The starting design was an 80-residue minibinder whose three helices lay against the surface loops of a blue (type 1) copper domain-containing protein from Candidatus Nitrosotenuis sp.

Target sequence: MASDKVTVEMAKGAASNTSCADKCYIPNDVQVKVGGTVTWKNADTAAHTVTSGKDATSDGLFDSGMVMVGKTFSYKFDKAGTYDYYCMVHPWMTGKVTAS

Starting binder: NNDEEIERAEKLFVRVLFESSSDRKVIRYFRELREHYEYQKREVKEHPDDKELRRDFKDTKRLLELMRPALKRRLRRRNQ

Predicted structure:
């Protein structure tokens, strides 16, 4: 069920595939324990962001900046809730974290 | 089509970033994209058969070209 640590991959090809759907961030919908950490790893050849928000609209909770190829961004979810996120440059790339 | 959607998203990104962000954040994103562009430029030479890398490199260059005039306009307005 929920884990203390989860890794999400930004898939190769996601920047050029507007139809990657739930295969842009993999896994697309993850559960982590409250206090747990999600780490995003960029396996694509384009830079991406991990920006909290929905419908390409930031809610200001977290924003990785540009995560370069082969680099990671980690965020600790200290509060229970559901956190939608997306790539600011490639807004078809969306994902969700549930902390419980 | 796919290319049109990507280009529209790039324009939207630039518009939203510049409309909703501080000068510091806009400058940081521009700098980070330039660093990524330089990385991709080296990688394209090392991996000439990687078509996705070449497309992504072209897209990054286009994004920087979109951002540059918007950045100049912002700094001109600030200096008034």
């Amino acid at each position: 069920m929920a884990s203390d640590k989860v890794t999400v991959e930004m898939a190769k090809g996601a920047a050029s595939n507007t139809s990657c759907a739930d295969k842009c961030y993999i896994p697309n919908d993850v559960q982590v324990k409250v206090g747990g950490t999600v780490t995003w790893k960029n396996a694509d050849t384009a830079a991406h962001t991990v920006t909290s928000g929905k419908d390409a609209t930031s809610d200001g909770l977290f924003d990785s900046g540009m995560v370069m190829v082969g680099k990671t961004f980690s965020y600790k979810f200290d509060k229970a809730g559901t956190y939608d996120y997306y790539c600011m440059v490639h807004p078809w790339m969306t994902g969700k974290v549930t902390a419980s | 089509n796919n290319d049109e959607e990507i280009e529209r998203a790039e324009k939207l990104f630039v518009r939203v970033l510049f409309e909703s962000s501080s000068d510091r954040k806009v400058i940081r994103y521009f700098r980070e994209l330039r660093e990524h562009y330089e990385y991709q430029k080296r990688e394209v030479k090392e991996h000439p058969d990687d078509k996705e890398l070449r497309r992504d490199f072209k897209d990054t260059k286009r994004l920087l070209e979109l951002m540059r005039p918007a950045l100049k306009r912002r700094l001109r307005r600030r200096n008034q």

The structures here were computed, and every effect on binding came from a model's assessment of the predicted interface, with nothing measured.

On helix 1, binder N2 and E5 hydrogen bonded to target T18, while I6, A9 and F13 covered a largely nonpolar patch including the target's M66, M88, V89, P91 and W92. Helix 2 wrapped around target M66 with Y29, E32 and L33, and its K25 formed a salt bridge with target D63. Farther along, binder H36 and Q40, with L53 and D56 from helix 3, met the target's T45 to A47 stretch. Each round mutated the baseline, meaning the best binder so far.

Round 1 tried E35I/D50N, which was predicted to leave binding about the same. On helix 2, isoleucine settled against target M68, which the glutamate had only grazed. In the loop before helix 3, neutral N50 gave up the salt bridge to target K12. A gain and a loss may have cancelled, and the baseline stayed.

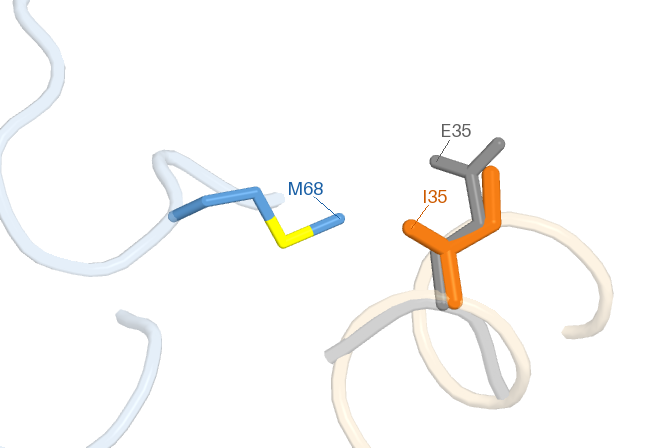
E35I beside target M68, with the old side chain in gray, the new one in orange and the target's residues in blue. In every panel, a dashed line is a polar contact in that particular model; the discussion ignores those that don't recur across predictions.

In round 2, L12F/E32D was predicted to strengthen binding and became the baseline. F12 on helix 1 just reached target A56, whereas leucine had made no steady contact. The shorter D32 on helix 2 still lay against target M66 but lost the hydrogen bond to its backbone, while binder H36 gained one to the backbone of target T45. These small shifts do not clearly explain the gain, and neither mutation was tested alone.

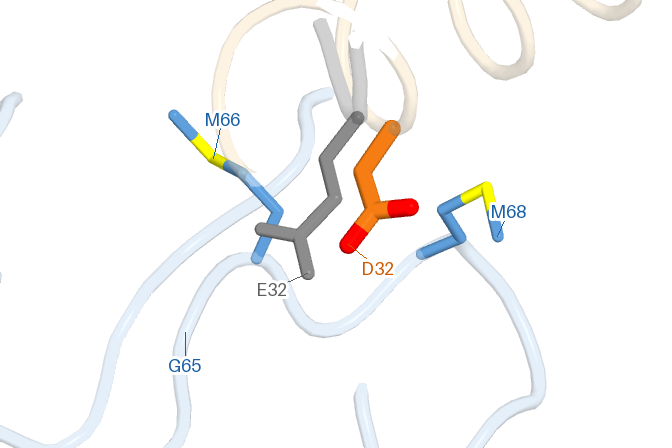
E32D with target G65, M66 and M68.

F13M/L17T/Y29R/L63M, in round 3, sharply weakened predicted binding, leaving no reliable bound arrangement to inspect. Binder F13 had rested on target M66, M88 and V89, and Y29 had covered target G65 and M66 while hydrogen bonding to D63. Binder L17 and L63 had sat by target M88 and V89. Losing both rings from this greasy surface is a plausible cause, though any of the four mutations could have contributed.

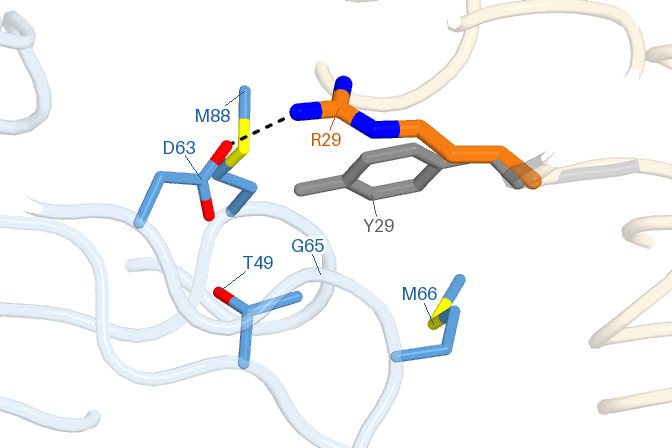
Y29R with target T49, D63, G65, M66 and M88.

Round 4 brought E10Y/K25N and a weaker predicted interaction. The tyrosine on helix 1 leaned on target V89 and H90, more than the glutamate had managed. But N25, short and uncharged, lost the salt bridge to target D63, and binder F13 slipped off target M66. The new packing apparently did not cover the cost.

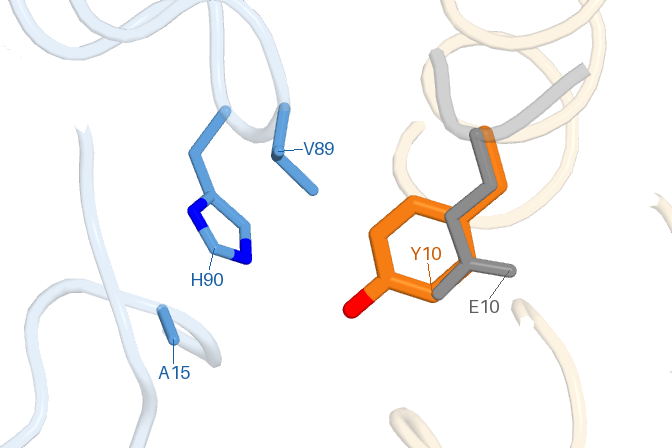
E10Y with target A15, V89 and H90.

With F13W/E35F/D50N/L63N in round 5, predicted binding fell steeply. W13 touched the same target residues as the phenylalanine had, but F35 left target M68, N50 lost target K12, and the polar N63 on helix 3 only brushed target V89, where leucine had packed. The damage may have been spread over several sites, so tryptophan cannot be singled out.

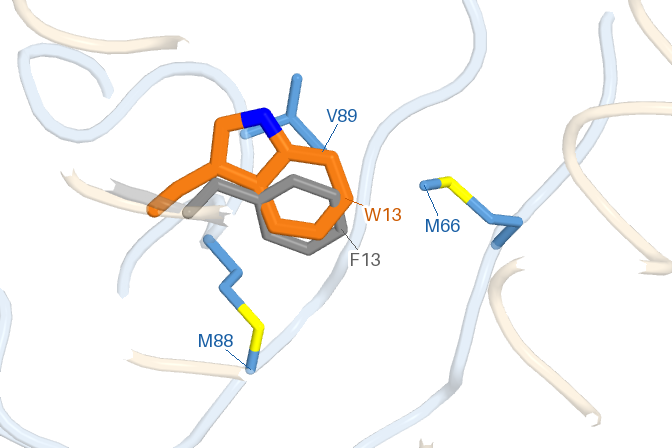
F13W with target M66, M88 and V89.

Round 6 tested D3E alone, and predicted binding hardly moved. Neither acid made steady contact with the target from this spot near the start of helix 1, so the extra methylene had little to act on. Aspartate stayed.

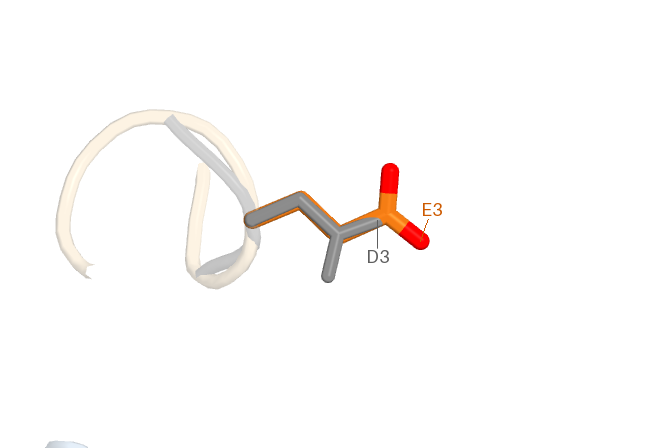
D3E, with no target residue near enough to be drawn.

E52W, in round 7, was also predicted to make little difference. The glutamate on helix 3 had skimmed target K12, G13, S16 and T45, and tryptophan lay more fully against K12 and G13. That added contact did not earn it a place in the baseline.

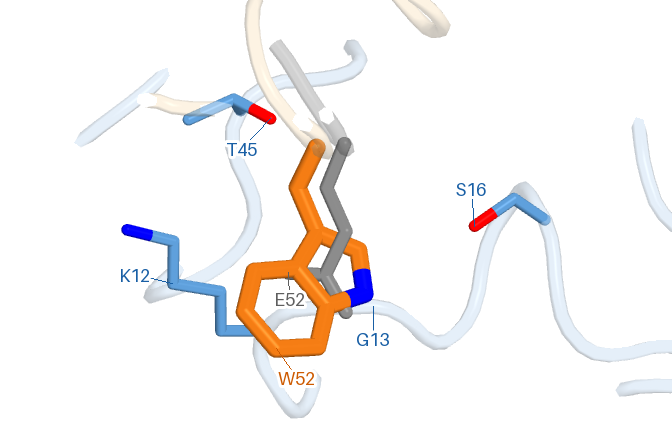
E52W with target K12, G13, S16 and T45.

Round 8 combined E10Q/K25P/R28K/D56S, which was predicted to weaken binding. Q10 and K28 lost their faint contacts with target V89 and G65, respectively. P25 removed the salt bridge to target D63 and put a residue with no backbone NH into helix 2. On helix 3, S56 kept the hydrogen bond to target T45 but lost the one to the backbone of A46. The proline is a reasonable suspect, though it was not isolated.

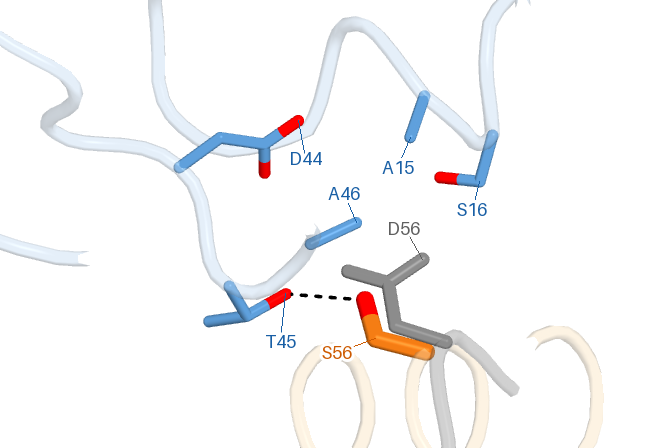
D56S with target A15, S16, D44, T45 and A46.

In round 9, E5T/F13L/E52N/R55P was predicted to weaken binding greatly, and the binder had no dependable placement on the target. The mutations replaced the glutamate bonded to target T18, the ring on the methionine patch, the glutamate near target K12 and the arginine lying on target S16. Proline may also have distorted helix 3, but there were no trustworthy new contacts to check.

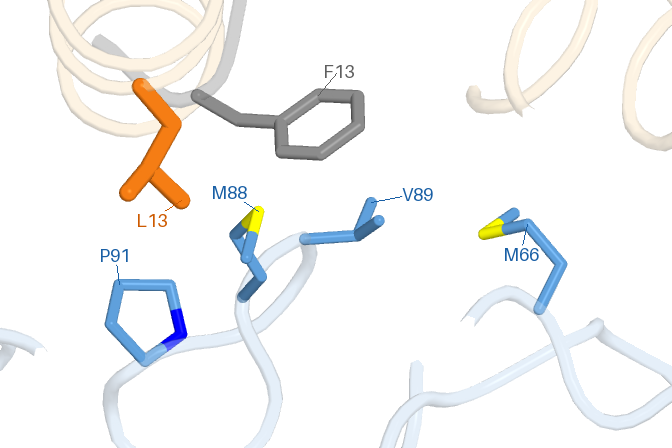
F13L with target M66, M88, V89 and P91.

A9L/E10Q/Y29E/D56P followed in round 10, with another large predicted loss and no credible docked structure. Binder A9 had sat against target P91, and E10 at the edge of V89. Y29 had hydrogen bonded to target D63, so a glutamate there risked repulsion. Proline at 56 could neither keep the side-chain hydrogen bonds to target T45 and A46 nor easily fit a helix.

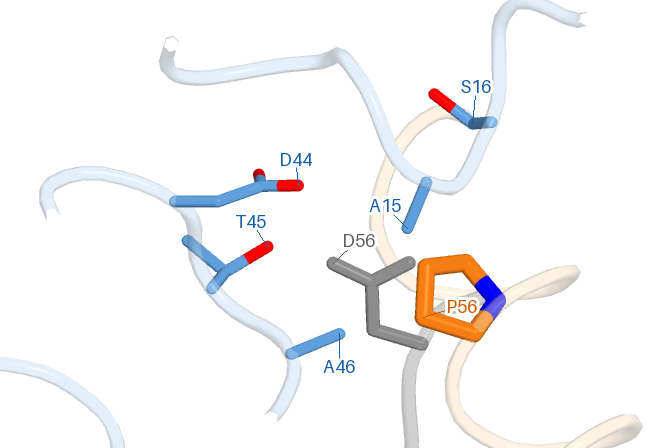
D56P with target A15, S16, D44, T45 and A46.

Round 11 introduced A9Y/L17W, and predicted binding weakened. Both helix 1 residues touched more of the target: Y9 reached W92 as well as P91, and W17 lay on S58 and M88. Meanwhile binder N2 stopped packing against target T18, and F13 against M66. The larger rings may have nudged the helix out of its seat.

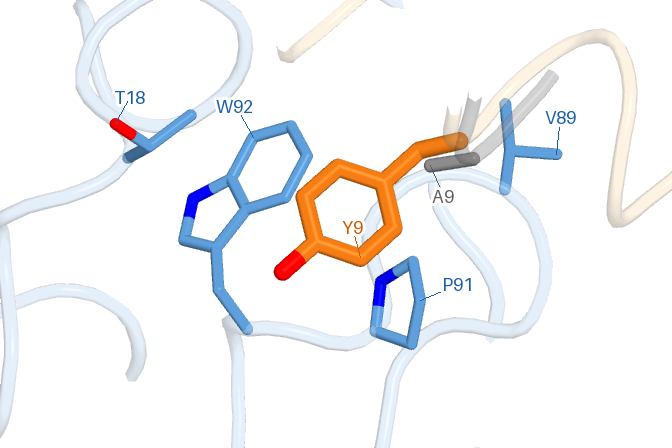
A9Y with target T18, V89, P91 and W92.

For E10W/R28E in round 12, the prediction was much weaker binding. W10 rested on target V89, while E28 lost the arginine's light touch on target G65. Binder F13 and E35 came off target M66 and M68, respectively. Bulk on helix 1 or added negative charge on the helix facing target D63 could have contributed, but the contacts do not account for so large a drop.

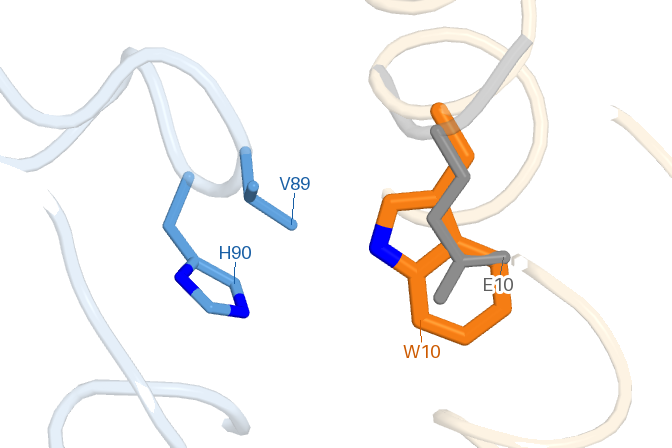
E10W with target V89 and H90.

Round 13's A9M/L53Q was likewise predicted to weaken binding severely. M9 added target W92 to its contact with P91, and Q53 on helix 3 stayed against target T45, though with a polar amide in place of a hydrocarbon tip. Binder F13 and E35 again lost their methionine partners. Every enlargement of A9 had now come in a poorer design, suggesting limited room, although each had been accompanied by other mutations.

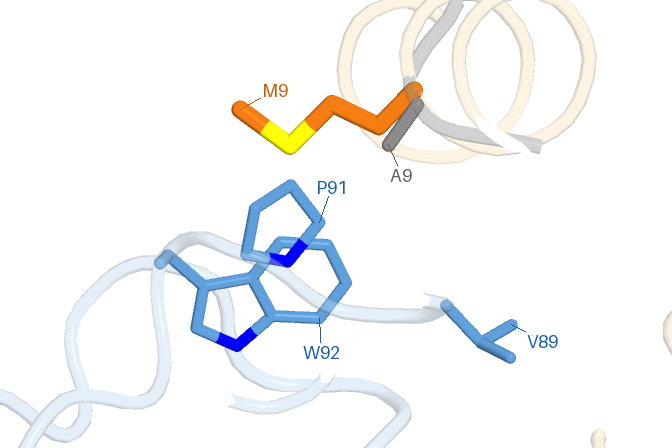
A9M with target V89, P91 and W92.

D56N, alone in round 14, left predicted binding essentially unchanged and was not kept. The amide removed a like-charge pairing with target D44 and preserved the hydrogen bond to T45, but lost the one to the backbone of A46. Relief from repulsion may have been offset by the poorer hydrogen bonding.

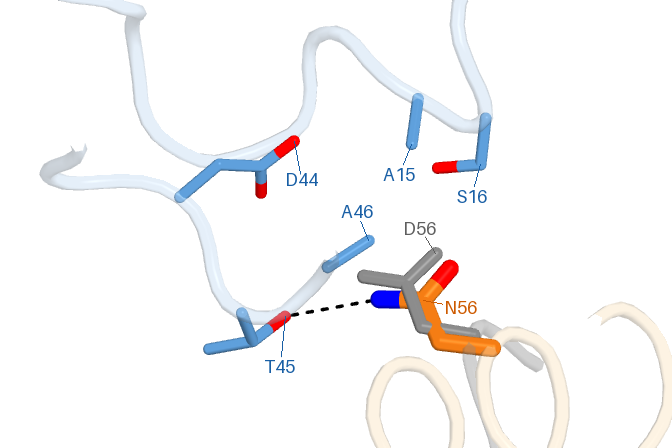
D56N with target A15, S16, D44, T45 and A46.

In round 15, D32E/E35Q/R55Y/D56L produced a large drop in predicted binding. E32 regained its hydrogen bond to the backbone of target M66, Q35 drew back from target M68, and Y55 lay on target S16 as arginine had. L56 covered target T45 and A46 but could not hydrogen bond to them, and binder H36 and Q40 also lost their bonds to the T45 backbone. Leaving that loop's polar groups without partners is a likely cost.

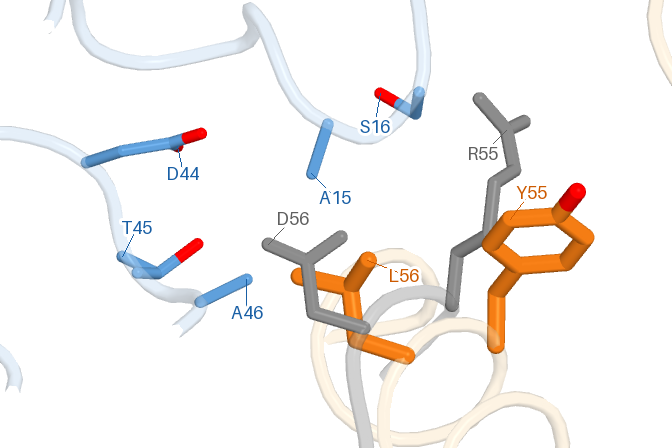
D56L and R55Y with target A15, S16, D44, T45 and A46.

Round 16 tried E52I, which was predicted to strengthen binding and was carried forward. Isoleucine packed against target K12 and G13, where glutamate had made only glancing contact, and binder R55 came away from target S16. Tryptophan had reached the same residues and removed the same charge without benefit, so the compact, branched shape probably fitted this spot better.

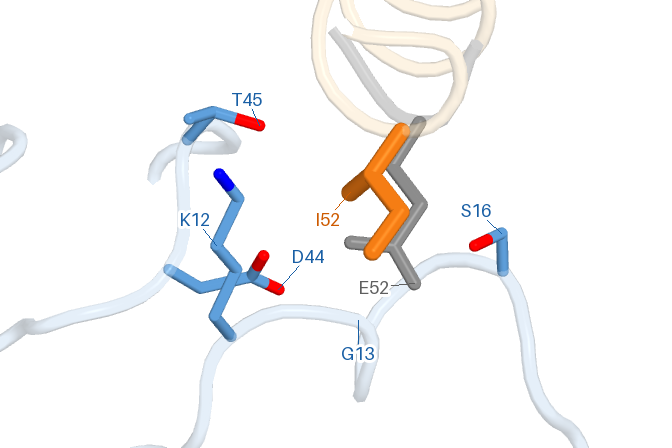
E52I with target K12, G13, S16, D44 and T45.

E5R/Y29F, in round 17, had no appreciable predicted effect and was set aside. R5 took over both the hydrogen bond and the packing at target T18. Lacking a hydroxyl, F29 lost the bond to target D63, and it drew away from G65 and M88 while staying on M66. The tyrosine's hydroxyl therefore seemed dispensable, at least alongside R5.

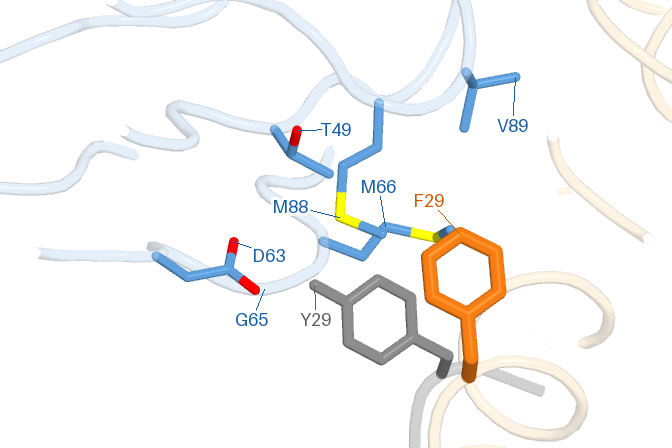
Y29F with target T49, D63, G65, M66, M88 and V89.

Round 18 tested E5R/K25R/Y29F/H36L, and predicted binding strengthened, making this the baseline. R5 lay on target T18 without a hydrogen bond, R25 kept the salt bridge to target D63, and F29 covered target T49 and M66. On helix 2, L36 gave up histidine's bonds to the backbone of target T45 and A47 and its contact with M68 and V69, but stayed against A46 and A47. Since E5R/Y29F had been neutral, the gain points to K25R, H36L or their combination with that pair. Leucine may suit the two alanines, and arginine offers a broader charged group to the aspartate.

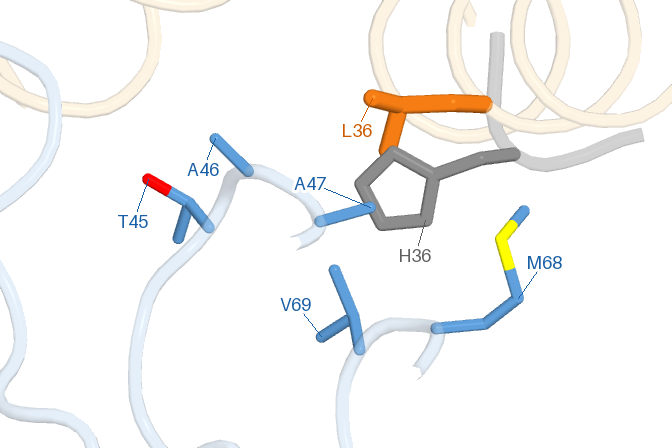
H36L with target T45, A46, A47, M68 and V69.

In round 19, R25Y/E35K left predicted binding about level and was not adopted. Y25 replaced the salt bridge with a hydrogen bond and packing against target D63. K35 only grazed target M68, while binder F29 picked up target V89. Position 25 apparently could do without a positive charge when its side chain still reached the aspartate.

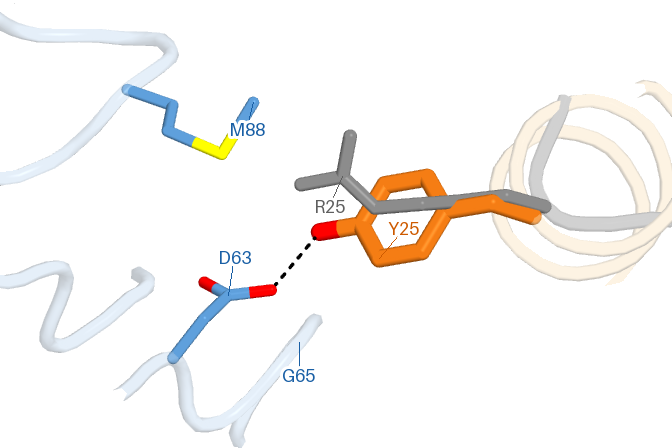
R25Y with target D63, G65 and M88.

The best design was the one from round 18, carrying E5R/L12F/K25R/Y29F/E32D/H36L/E52I. Its modelled interface was confident, and it was predicted to bind much more strongly than the start.

Final binder: NNDERIERAEKFFVRVLFESSSDRRVIRFFRDLRELYEYQKREVKEHPDDKILRRDFKDTKRLLELMRPALKRRLRRRNQ

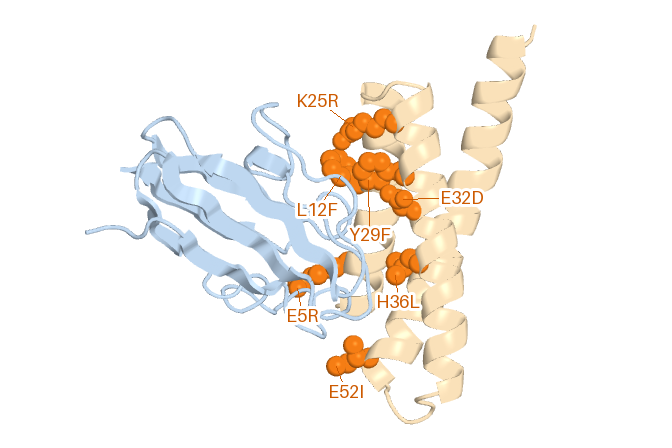
The whole final complex, with the target in pale blue, the binder in pale orange and the side chains that differ from the start as orange spheres.

For this target, the predictions favor a close-fitting nonpolar center. That means phenylalanine at binder position 13 over target M88 and V89, an aromatic ring at 29 and leucine at 33 against target M66, and I6 and a small A9 by target W92. Leucine at 36 sat well on target A46 and A47. Isoleucine at 52, against target K12 and G13, was the only mutation predicted to strengthen binding on its own. F12 and D32 are best kept together, since their effects were never separated.

Around that center, the predictions favor polar partners: N2 for target T18, a long side chain such as arginine at 25 for target D63, and Q40 with aspartate or asparagine at 56 for the target's T45 loop. They argue against prolines in the helices, bulky residues at 9 and 10, replacing F13, and charged residues at 29, though all of that evidence came from combined mutations. Larger side chains often touched more of the target without improving predicted binding, so the fit of a residue appeared to matter more than its reach.